# A nanobody against a Carnobacterium lipoprotein

An arginine on a surface loop marked this site on a putative lipoprotein from Carnobacterium, and the starting nanobody met it with a cluster of acidic side chains. Nearby lay a helix bearing a tyrosine, and a patch of leucine and lysine. No affinity was measured for any design: the structures and binding outcomes here are all predictions.

Target sequence: MKKRIVYSVLVSLAFVLTSCGTPEKKKTAETKTAEANESSQIRIDTPYLPKPGSIKVAGENVAIGDIDFSIKKVSKLDGVNGTKLAFIQYKVTNNTQQKNRPSEFWYRYVRVTQDSNIPLTVGALPFEEKENKNGKLVKKANRFLEKEQTTDGAVLYVLENDSDVKITYLDTDYQEISSQNYSLD

Starting nanobody: EVQLVESGGGLVQPGGSLRLSCAASGRTFGLPVMGWYRQAPGKGRELVAGINTGVDTTGYADSVKGRFTISRDNAKNTLYLQMNSLRPEDTAVYYCAFTAPGVGFSDAEDYWYWGQGTLVTVSS

The predicted pose of the binder on its target:
């Protein structure tokens, strides 16, 4: 279990500071971070908010406002710590005017349960899956999809048993619109 | 909308301790993956610690292992970072972040919601 700031490795590591007079004492030991409002900073975009009544379901197609999902496959995979996962693969198109993360809208407006009404816990693939096909689908679903682009993606849930998976779609007030059952054979 | 607010930063001497809190408001949709990132002056953000409570895993940057502990109180919807044996190199703005799970918590690009940050200064 190890995490590194690989994504920030592009950043110089000249931040060793001491306030006690070492040769590396920065003239501005507290050099402001000024949020570094530019370049490599992670920016908070204004989130896309679907309007009431704009979540629509037709078979395997679900529109969450202008973000269109088409479910391609629901299958079972192994997860971390001996868990079993429902692996829901979809195609998604971002027809909004801004970049959006597909999974953010899926998890917000879609509930997944089995024979109870308790929402399933969102799961995780083993670390070894990070760079294979399944890991890449999950990553694409979690990352920004540019406007007018389409990608394949996936979401995953920890199974409680071998019963069917029930996918329930919610409107913007989080009331149920419809639901569908999927077998995990 | 989810909002994340960090607190608990401040000035502390080397060797001291601080506990950061990140309170989440709004609907989190059961997102089990959370992380603490930090940004030192003139540097990019780097992962400090991550936790996935859905599958009970944690991870730490090598520079903080054994000194920092991440935890979450699901009932209070609050993420914590206990920072012990603080060093001047730990001086940074600390941000909490939430996301859906995937294959880990090490890529900042995968995090959906970010707090405004809380400043930690380690100096005598």
């Amino acid at each position: 279990m190890k995490k590194r700031i690989v994504y920030s490795v592009l950043v110089s590591l000249a931040f060793v500071l001491t306030s006690c007079g070492t040769p590396e004492k920065k003239k501005t030991a507290e050099t402001k971070t000024a949020e570094a409002n530019e370049s490599s900073q992670i920016r908070i975009d204004t989130p896309y908010l679907p309007k009431p009544g704009s979540i629509k379901v037709a078979g395997e197609n679900v529109a969450i406002g202008d973000i269109d999902f088409s479910i391609k496959k629901v299958s079972k995979l192994d997860g971390v710590n001996g868990t079993k996962l429902a692996f829901i693969q979809y195609k998604v198109t971002n027809n909004t005017q801004q970049k959006n993360r597909p999974s953010e809208f899926w998890y917000r407006y879609v509930r997944v349960t089995q024979d109870s009404n308790i929402p399933l816990t969102v799961g995780a693939l083993p670390f070894e899956e990070k760079e294979n096909k399944n890991g890449k689908l999950v990553k694409k679903a979690n990352r920004f999809l540019e406007k007018e682009q389409t990608t394949d993606g996936a979401v995953l849930y920890v199974l409680e048993n071998d019963s069917d998976v029930k996918i329930t779609y919610l409107d913007t007030d989080y009331q149920e619109i419809s639901s569908q059952n999927y077998s995990l054979d | 909308e989810v909002q994340l607010v960090e607190s608990g930063g401040g000035l502390v001497q080397p060797g001291g301790s601080l506990r950061l809190s990140c309170a989440a408001s709004g609907r989190t949709f059961g997102l089990p993956v959370m992380g603490w990132y930090r940004q030192a002056p003139g540097k990019g953000r780097e992962l400090v610690a991550g936790i996935n409570t859905g599958v009970d895993t944690t991870g730490y940057a090598d520079s903080v292992k054994g000194r920092f502990t991440i935890s979450r109180d699901n009932a209070k919807n609050t993420l914590y970072l206990q920072m012990n044996s603080l060093r001047p190199e730990d001086t940074a703005v600390y941000y909490c972040a939430f996301t859906a799970p995937g294959v880990g918590f090490s890529d900042a690009e995968d995090y959906w919601y970010w707090g405004q940050g809380t400043l930690v200064t380690v100096s005598s």

Residues are numbered sequentially along each chain, not by an antibody scheme. Each mutant was made from the best design so far, the incumbent, and compared with it.

## CDR3 and the basic surface

The first swap, D107R, reversed the charge of binder Asp107, which formed a salt bridge with target Arg143. Predicted affinity fell sharply, and the starting design stayed. The mutant could not be placed reliably on the target, plausibly because an attraction had become a repulsion between arginines.

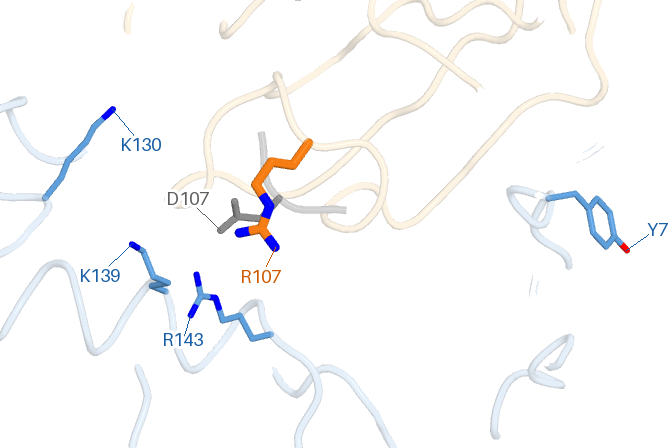
D107R near target Lys139 and Arg143, with the old side chain gray, the new one orange and target residues blue. Throughout, dashed lines are the polar contacts of just the one model drawn; the discussion ignores those that don't recur across predictions.

V103Y enlarged binder Val103, which rested against target Leu125, Lys130 and Lys139. The swap was predicted to be harmless but no help, and was not kept. The binder moved somewhat, yet tyrosine met the same residues, suggesting room for a ring but little reward for one.

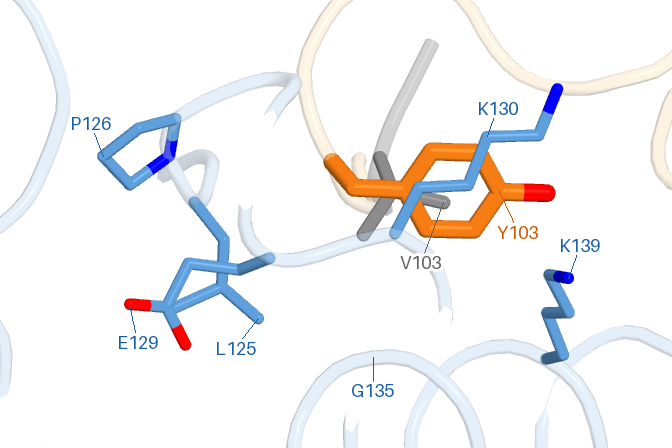
V103Y beside target Leu125, Lys130 and Lys139.

Binder Trp112 lay across target Arg101, Ser103, Glu104, Tyr107 and Asn142, hydrogen bonding to the Asn142 backbone, and W112Q replaced it with glutamine. This mutant was predicted to bind far more weakly and was dropped. No dependable binding mode emerged. Glutamine can donate a hydrogen bond, but probably could not replace the broad, flat surface of the indole.

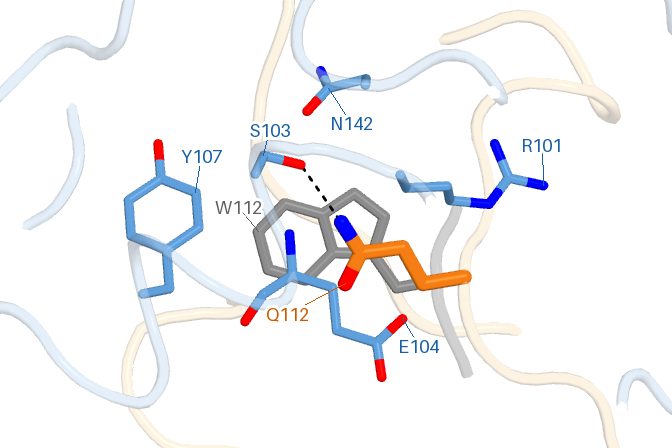
W112Q among target Arg101, Glu104, Tyr107 and Asn142.

S106N/D107A changed binder Ser106, hydrogen bonded to target Lys130, together with Asp107, the partner of target Arg143. The pair was predicted to destabilize the complex and was set aside. Asparagine only grazed Lys130, and alanine found no lasting partner. Either lost polar interaction could have been responsible.

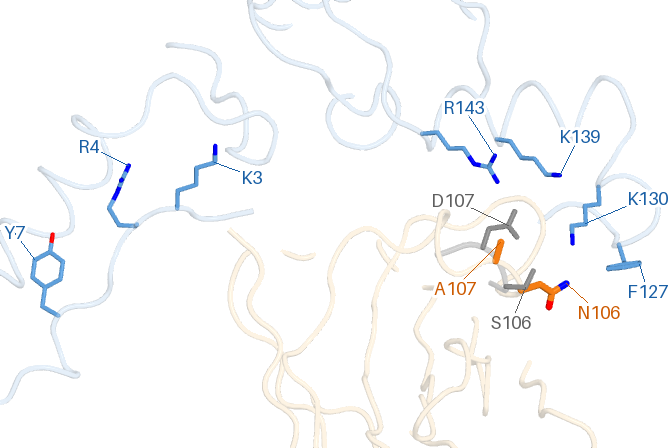
S106N/D107A near target Lys130 and Arg143.

## The face of the target helix

In CDR1, G30Y added a side chain to binder Gly30, which only brushed target Val122. The mutant was predicted to bind more tightly and became the incumbent. The nanobody adopted a different orientation, with Tyr30 against target Tyr107 on the helix. Aromatic packing was a likely contributor, although the reorientation made a purely local explanation uncertain.

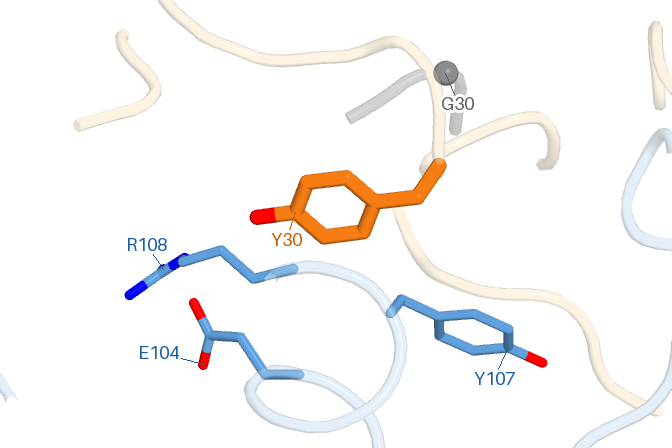
G30Y by target Glu104, Tyr107 and Arg108, with the old binder laid onto the new pose.

W112Y put a smaller ring in place of binder Trp112, which now covered target Arg101, Ser103, Glu104 and Asn142 and still bonded to the Asn142 backbone. Predicted affinity fell, so tryptophan stayed. Tyrosine hydrogen bonded to target Asn142 and the Glu104 backbone but no longer reached Ser103, while binder Pro101 slipped off target Tyr107 and Leu156. The lost packing may have outweighed the new bonds.

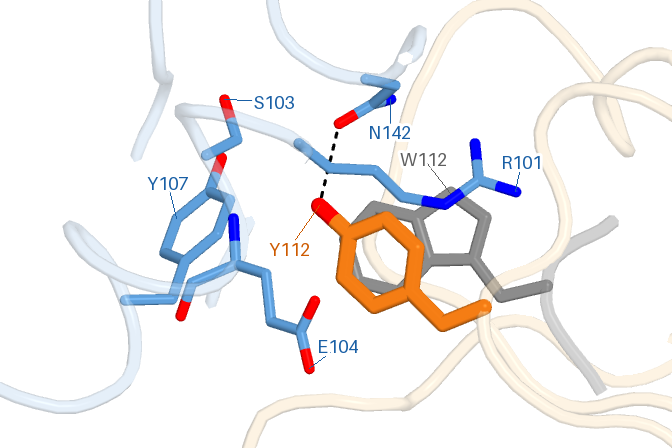
W112Y among target Arg101, Ser103, Glu104 and Asn142.

## Along the CDR3 loop

E109L removed the charge of binder Glu109, which lay against target Arg143 in a salt bridge. The swap was predicted to be harmful and was rejected. Leucine hardly reached Arg143, so the binder seemed to have surrendered an ionic interaction without gaining packing in return.

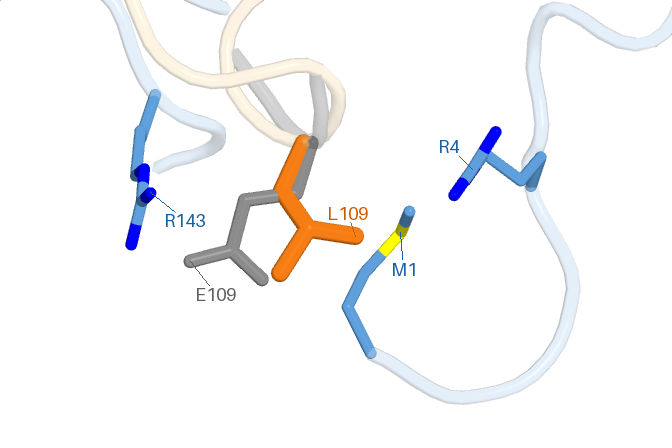
E109L near target Arg143, with the old binder laid onto the new pose.

P101A/W112Y combined the tyrosine swap with a change at binder Pro101, which touched target Tyr107, Val122 and Leu156 and made a backbone hydrogen bond to Asn142. Binder Trp112 again started across target Arg101, Ser103, Glu104 and Asn142. Together the swaps were predicted to stabilize the complex, and both entered the incumbent.

Ala101 kept proline's contacts except target Val122, and Tyr112 bonded as it had alone. Elsewhere, binder Tyr30 reached target Arg108, Asp107 regained its bridge to target Arg143, and the Glu109 backbone bonded to target Arg101. Since W112Y alone had lowered predicted affinity, alanine made the difference in the presence of tyrosine, perhaps by freeing the loop from proline's rigid ring. P101A was never tried alone.

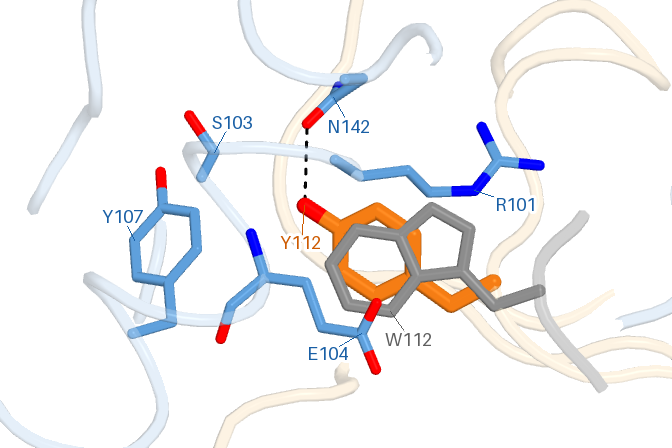
The W112Y swap of this mutant, among target Arg101, Glu104, Tyr107 and Asn142.

V103F placed a ring at binder Val103, by then in contact with target Leu125, Phe127 and Lys130. Predicted affinity was essentially unchanged, and valine was retained. Phenylalanine left Phe127 and spread onto target Gly135, Val138 and Lys139, while the binder Gly104 backbone lost its bond to target Leu125. As with tyrosine, extra bulk appeared to fit without any net benefit.

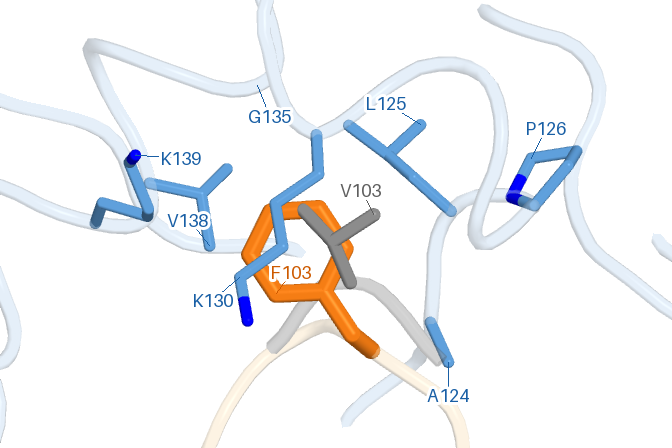
V103F beside target Leu125, Lys130, Val138 and Lys139.

G104W/Y113R altered binder Gly104, bonded backbone to backbone with target Leu125, and binder Tyr113, hydrogen bonded to target Glu104 and Arg108. The mutant was predicted to bind more weakly and was discarded. Tryptophan nestled against target Leu125, Phe127, Lys130 and Lys139, but the loop's backbone bonds to Leu125 were gone. Arginine bridged to target Glu104 while approaching the like charge of Arg108. Either swap could have carried the cost.

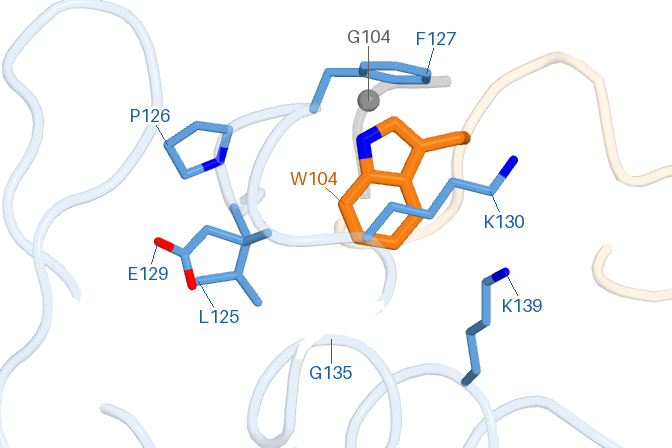
The G104W swap of this mutant, beside target Leu125, Phe127, Lys130 and Lys139.

E109L was then made in the incumbent carrying Ala101 and Tyr112, where binder Glu109 leaned on target Arg143 in a salt bridge and bonded through its backbone to target Arg101. Predicted affinity rose, and the mutant became the incumbent.

Leucine kept the backbone bond and settled against target Gln41 and Arg143. Framework Arg45 of the binder now met target Glu38 and Ile42, despite nearing the like charge of Arg43, while binder Val103 left target Leu125, Phe127 and Lys130. The same swap had thus given opposite results in different backgrounds. Leucine apparently paid off only when the binder sat so as to give it a surface to cover.

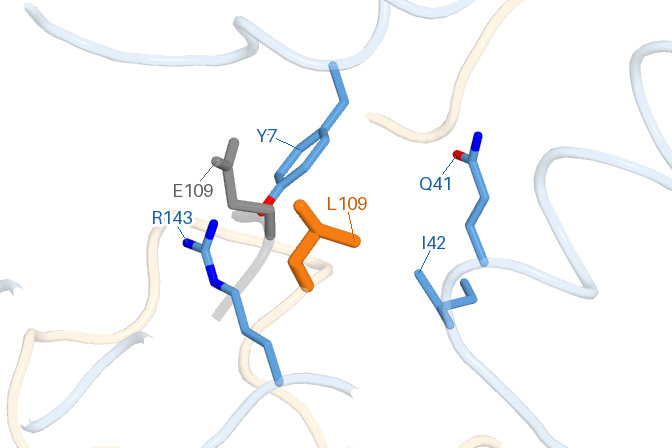
E109L beside target Gln41, Ile42 and Arg143.

## Around the arginine loop and the helix

D107Y/Y112H replaced binder Asp107, bridged to target Arg143, and binder Tyr112, which covered target Arg101, Glu104, Tyr107 and Asn142 and hydrogen bonded to Asn142. The pair was predicted to destabilize the complex severely and was not kept. No credible arrangement was found. Losing the charge and shrinking the ring were both plausible causes, and this mutant could not separate them.

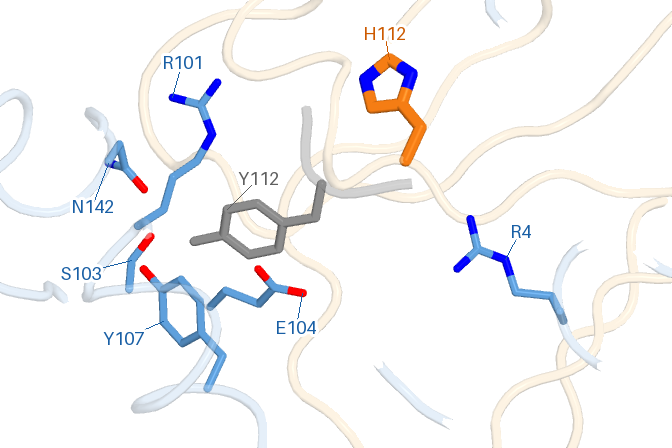
The Y112H swap of this mutant, among target Arg101, Glu104, Tyr107 and Asn142.

A101V added branching to binder Ala101, now only lightly in contact with target Asn142. Predicted affinity dropped, and alanine stayed. Valine made fuller contact with Asn142, but the binder moved and its Val103 traded target Gly135 and Lys139 for Lys130. Taken with the proline comparison, this suggested that a small residue here let the rest of the loop seat better.

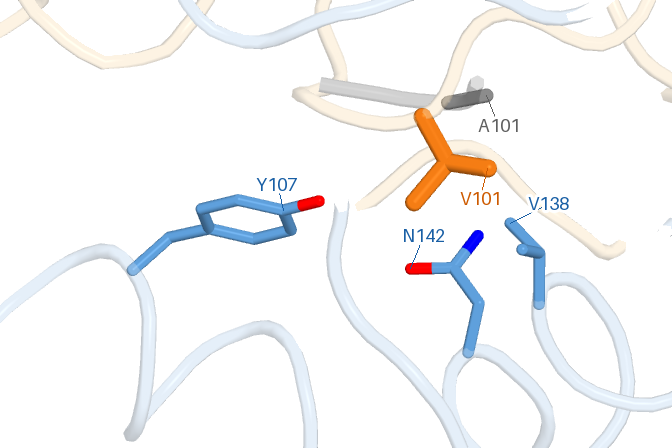
A101V near target Tyr107, Val138 and Asn142.

G104S/Y111K changed binder Gly104, which skimmed target Lys130, and binder Tyr111, whose backbone bonded to target Arg101. The mutant was predicted to bind much more weakly and was dropped. It had no trustworthy placement, and the old contacts did not explain so large a loss. Serine may have restricted a turn, or lysine may have been unwelcome near the target's arginine.

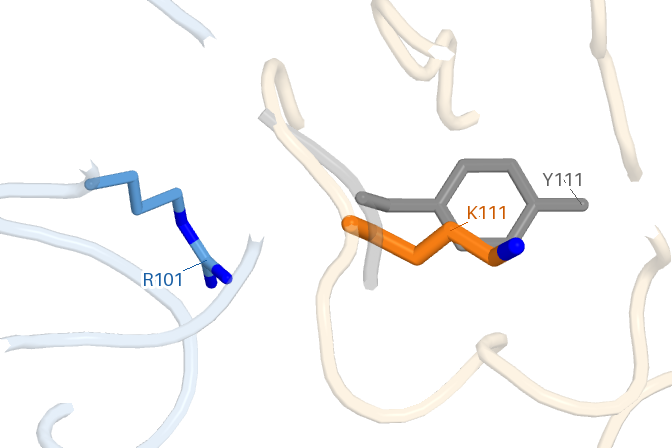
The Y111K swap of this mutant near target Arg101, with the variant laid onto the earlier design's pose.

Y30G took away binder Tyr30, which rested on target Tyr107 and Arg108. The reversal was predicted to be harmful, so tyrosine remained. Glycine made only glancing contact with target Val122, and binder Phe29 moved onto target Arg108 and Tyr174, evidently without making up the loss. This supported a contribution from the ring in both backgrounds.

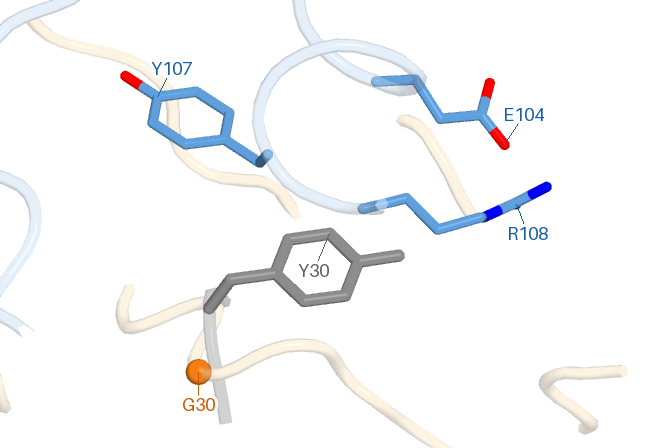
Y30G by target Glu104, Tyr107 and Arg108.

Y112R put a positive charge in place of binder Tyr112, still spread over target Arg101, Glu104, Tyr107 and Asn142 and bonded to Asn142. Predicted affinity fell steeply, and the incumbent stood. No convincing complex was obtained. Like glutamine, arginine lacks an aromatic ring, and target Arg101 may also have repelled it despite the nearby Glu104.

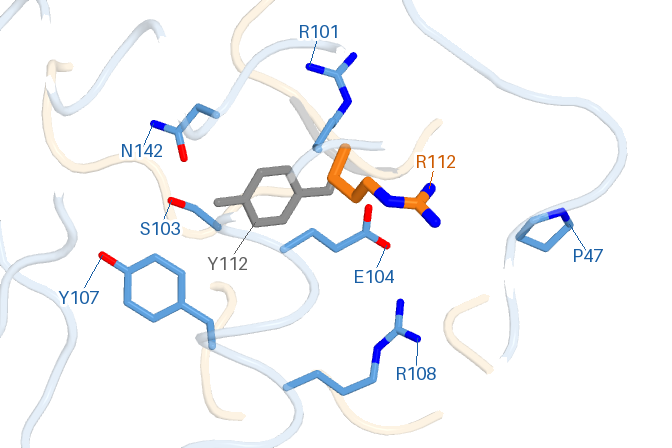
Y112R near target Arg101, Glu104 and Arg108, with the variant laid onto the earlier design's pose.

D110T neutralized binder Asp110, another salt-bridge partner of target Arg143. The swap was predicted to be very harmful and was rejected. The binder's position became uncertain, consistent with a need for the carboxylate, although threonine's branching might also have distorted the loop.

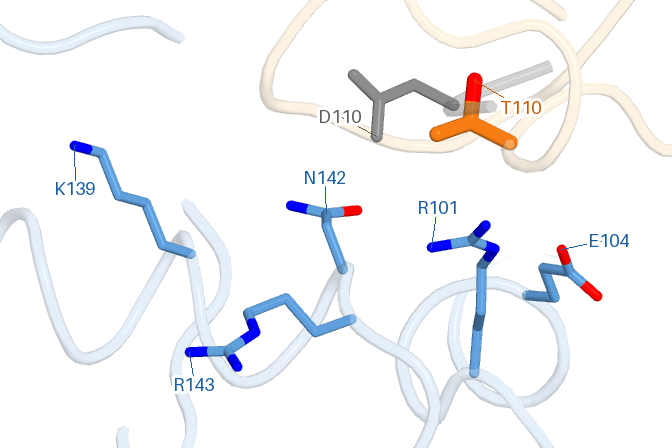
D110T near target Arg101, Asn142 and Arg143.

## The whole interface

The best design carried G30Y/P101A/E109L/W112Y. It was predicted to bind far more tightly than the starting nanobody, with a confidently modelled interface.

Final nanobody: EVQLVESGGGLVQPGGSLRLSCAASGRTFYLPVMGWYRQAPGKGRELVAGINTGVDTTGYADSVKGRFTISRDNAKNTLYLQMNSLRPEDTAVYYCAFTAAGVGFSDALDYYYWGQGTLVTVSS

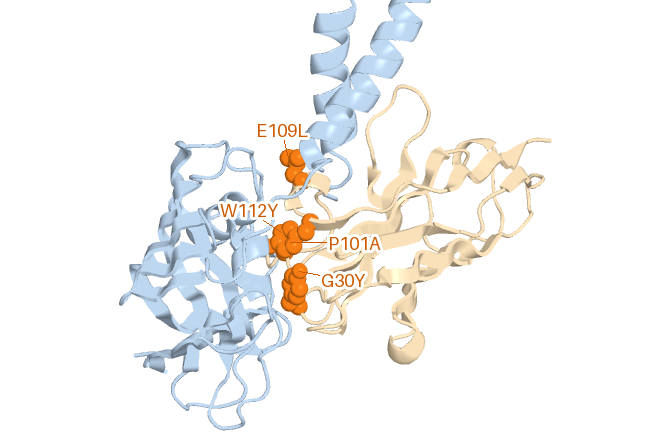
The final complex, with the target pale blue, the binder pale orange and side chains that differ from the start as orange spheres.

The predictions favored acidic side chains at binder positions 107 and 110, facing target Arg143. Leucine was preferred at 109, but only in the background with Ala101 and Tyr112, where it also reached target Gln41 and the framework engaged target Glu38 and Ile42.

Around the helix they favored aromatic rings: tyrosine at binder position 30 against target Tyr107 and Arg108, and a large ring at 112 over target Arg101, Glu104 and Asn142. Tyrosine at 112 came out ahead only when paired with the small alanine at 101. Binder position 103 accepted valine, phenylalanine or tyrosine about equally.

The changes to avoid, by these predictions, were a positive charge at binder position 107, loss of the acid at 110, glutamine or arginine at 112, glycine at 30 and valine at 101. Binder Gly104, Ser106, Tyr111 and Tyr113 were changed only in paired swaps that lowered predicted affinity, so keeping them was the cautious choice, though their individual roles remained unresolved.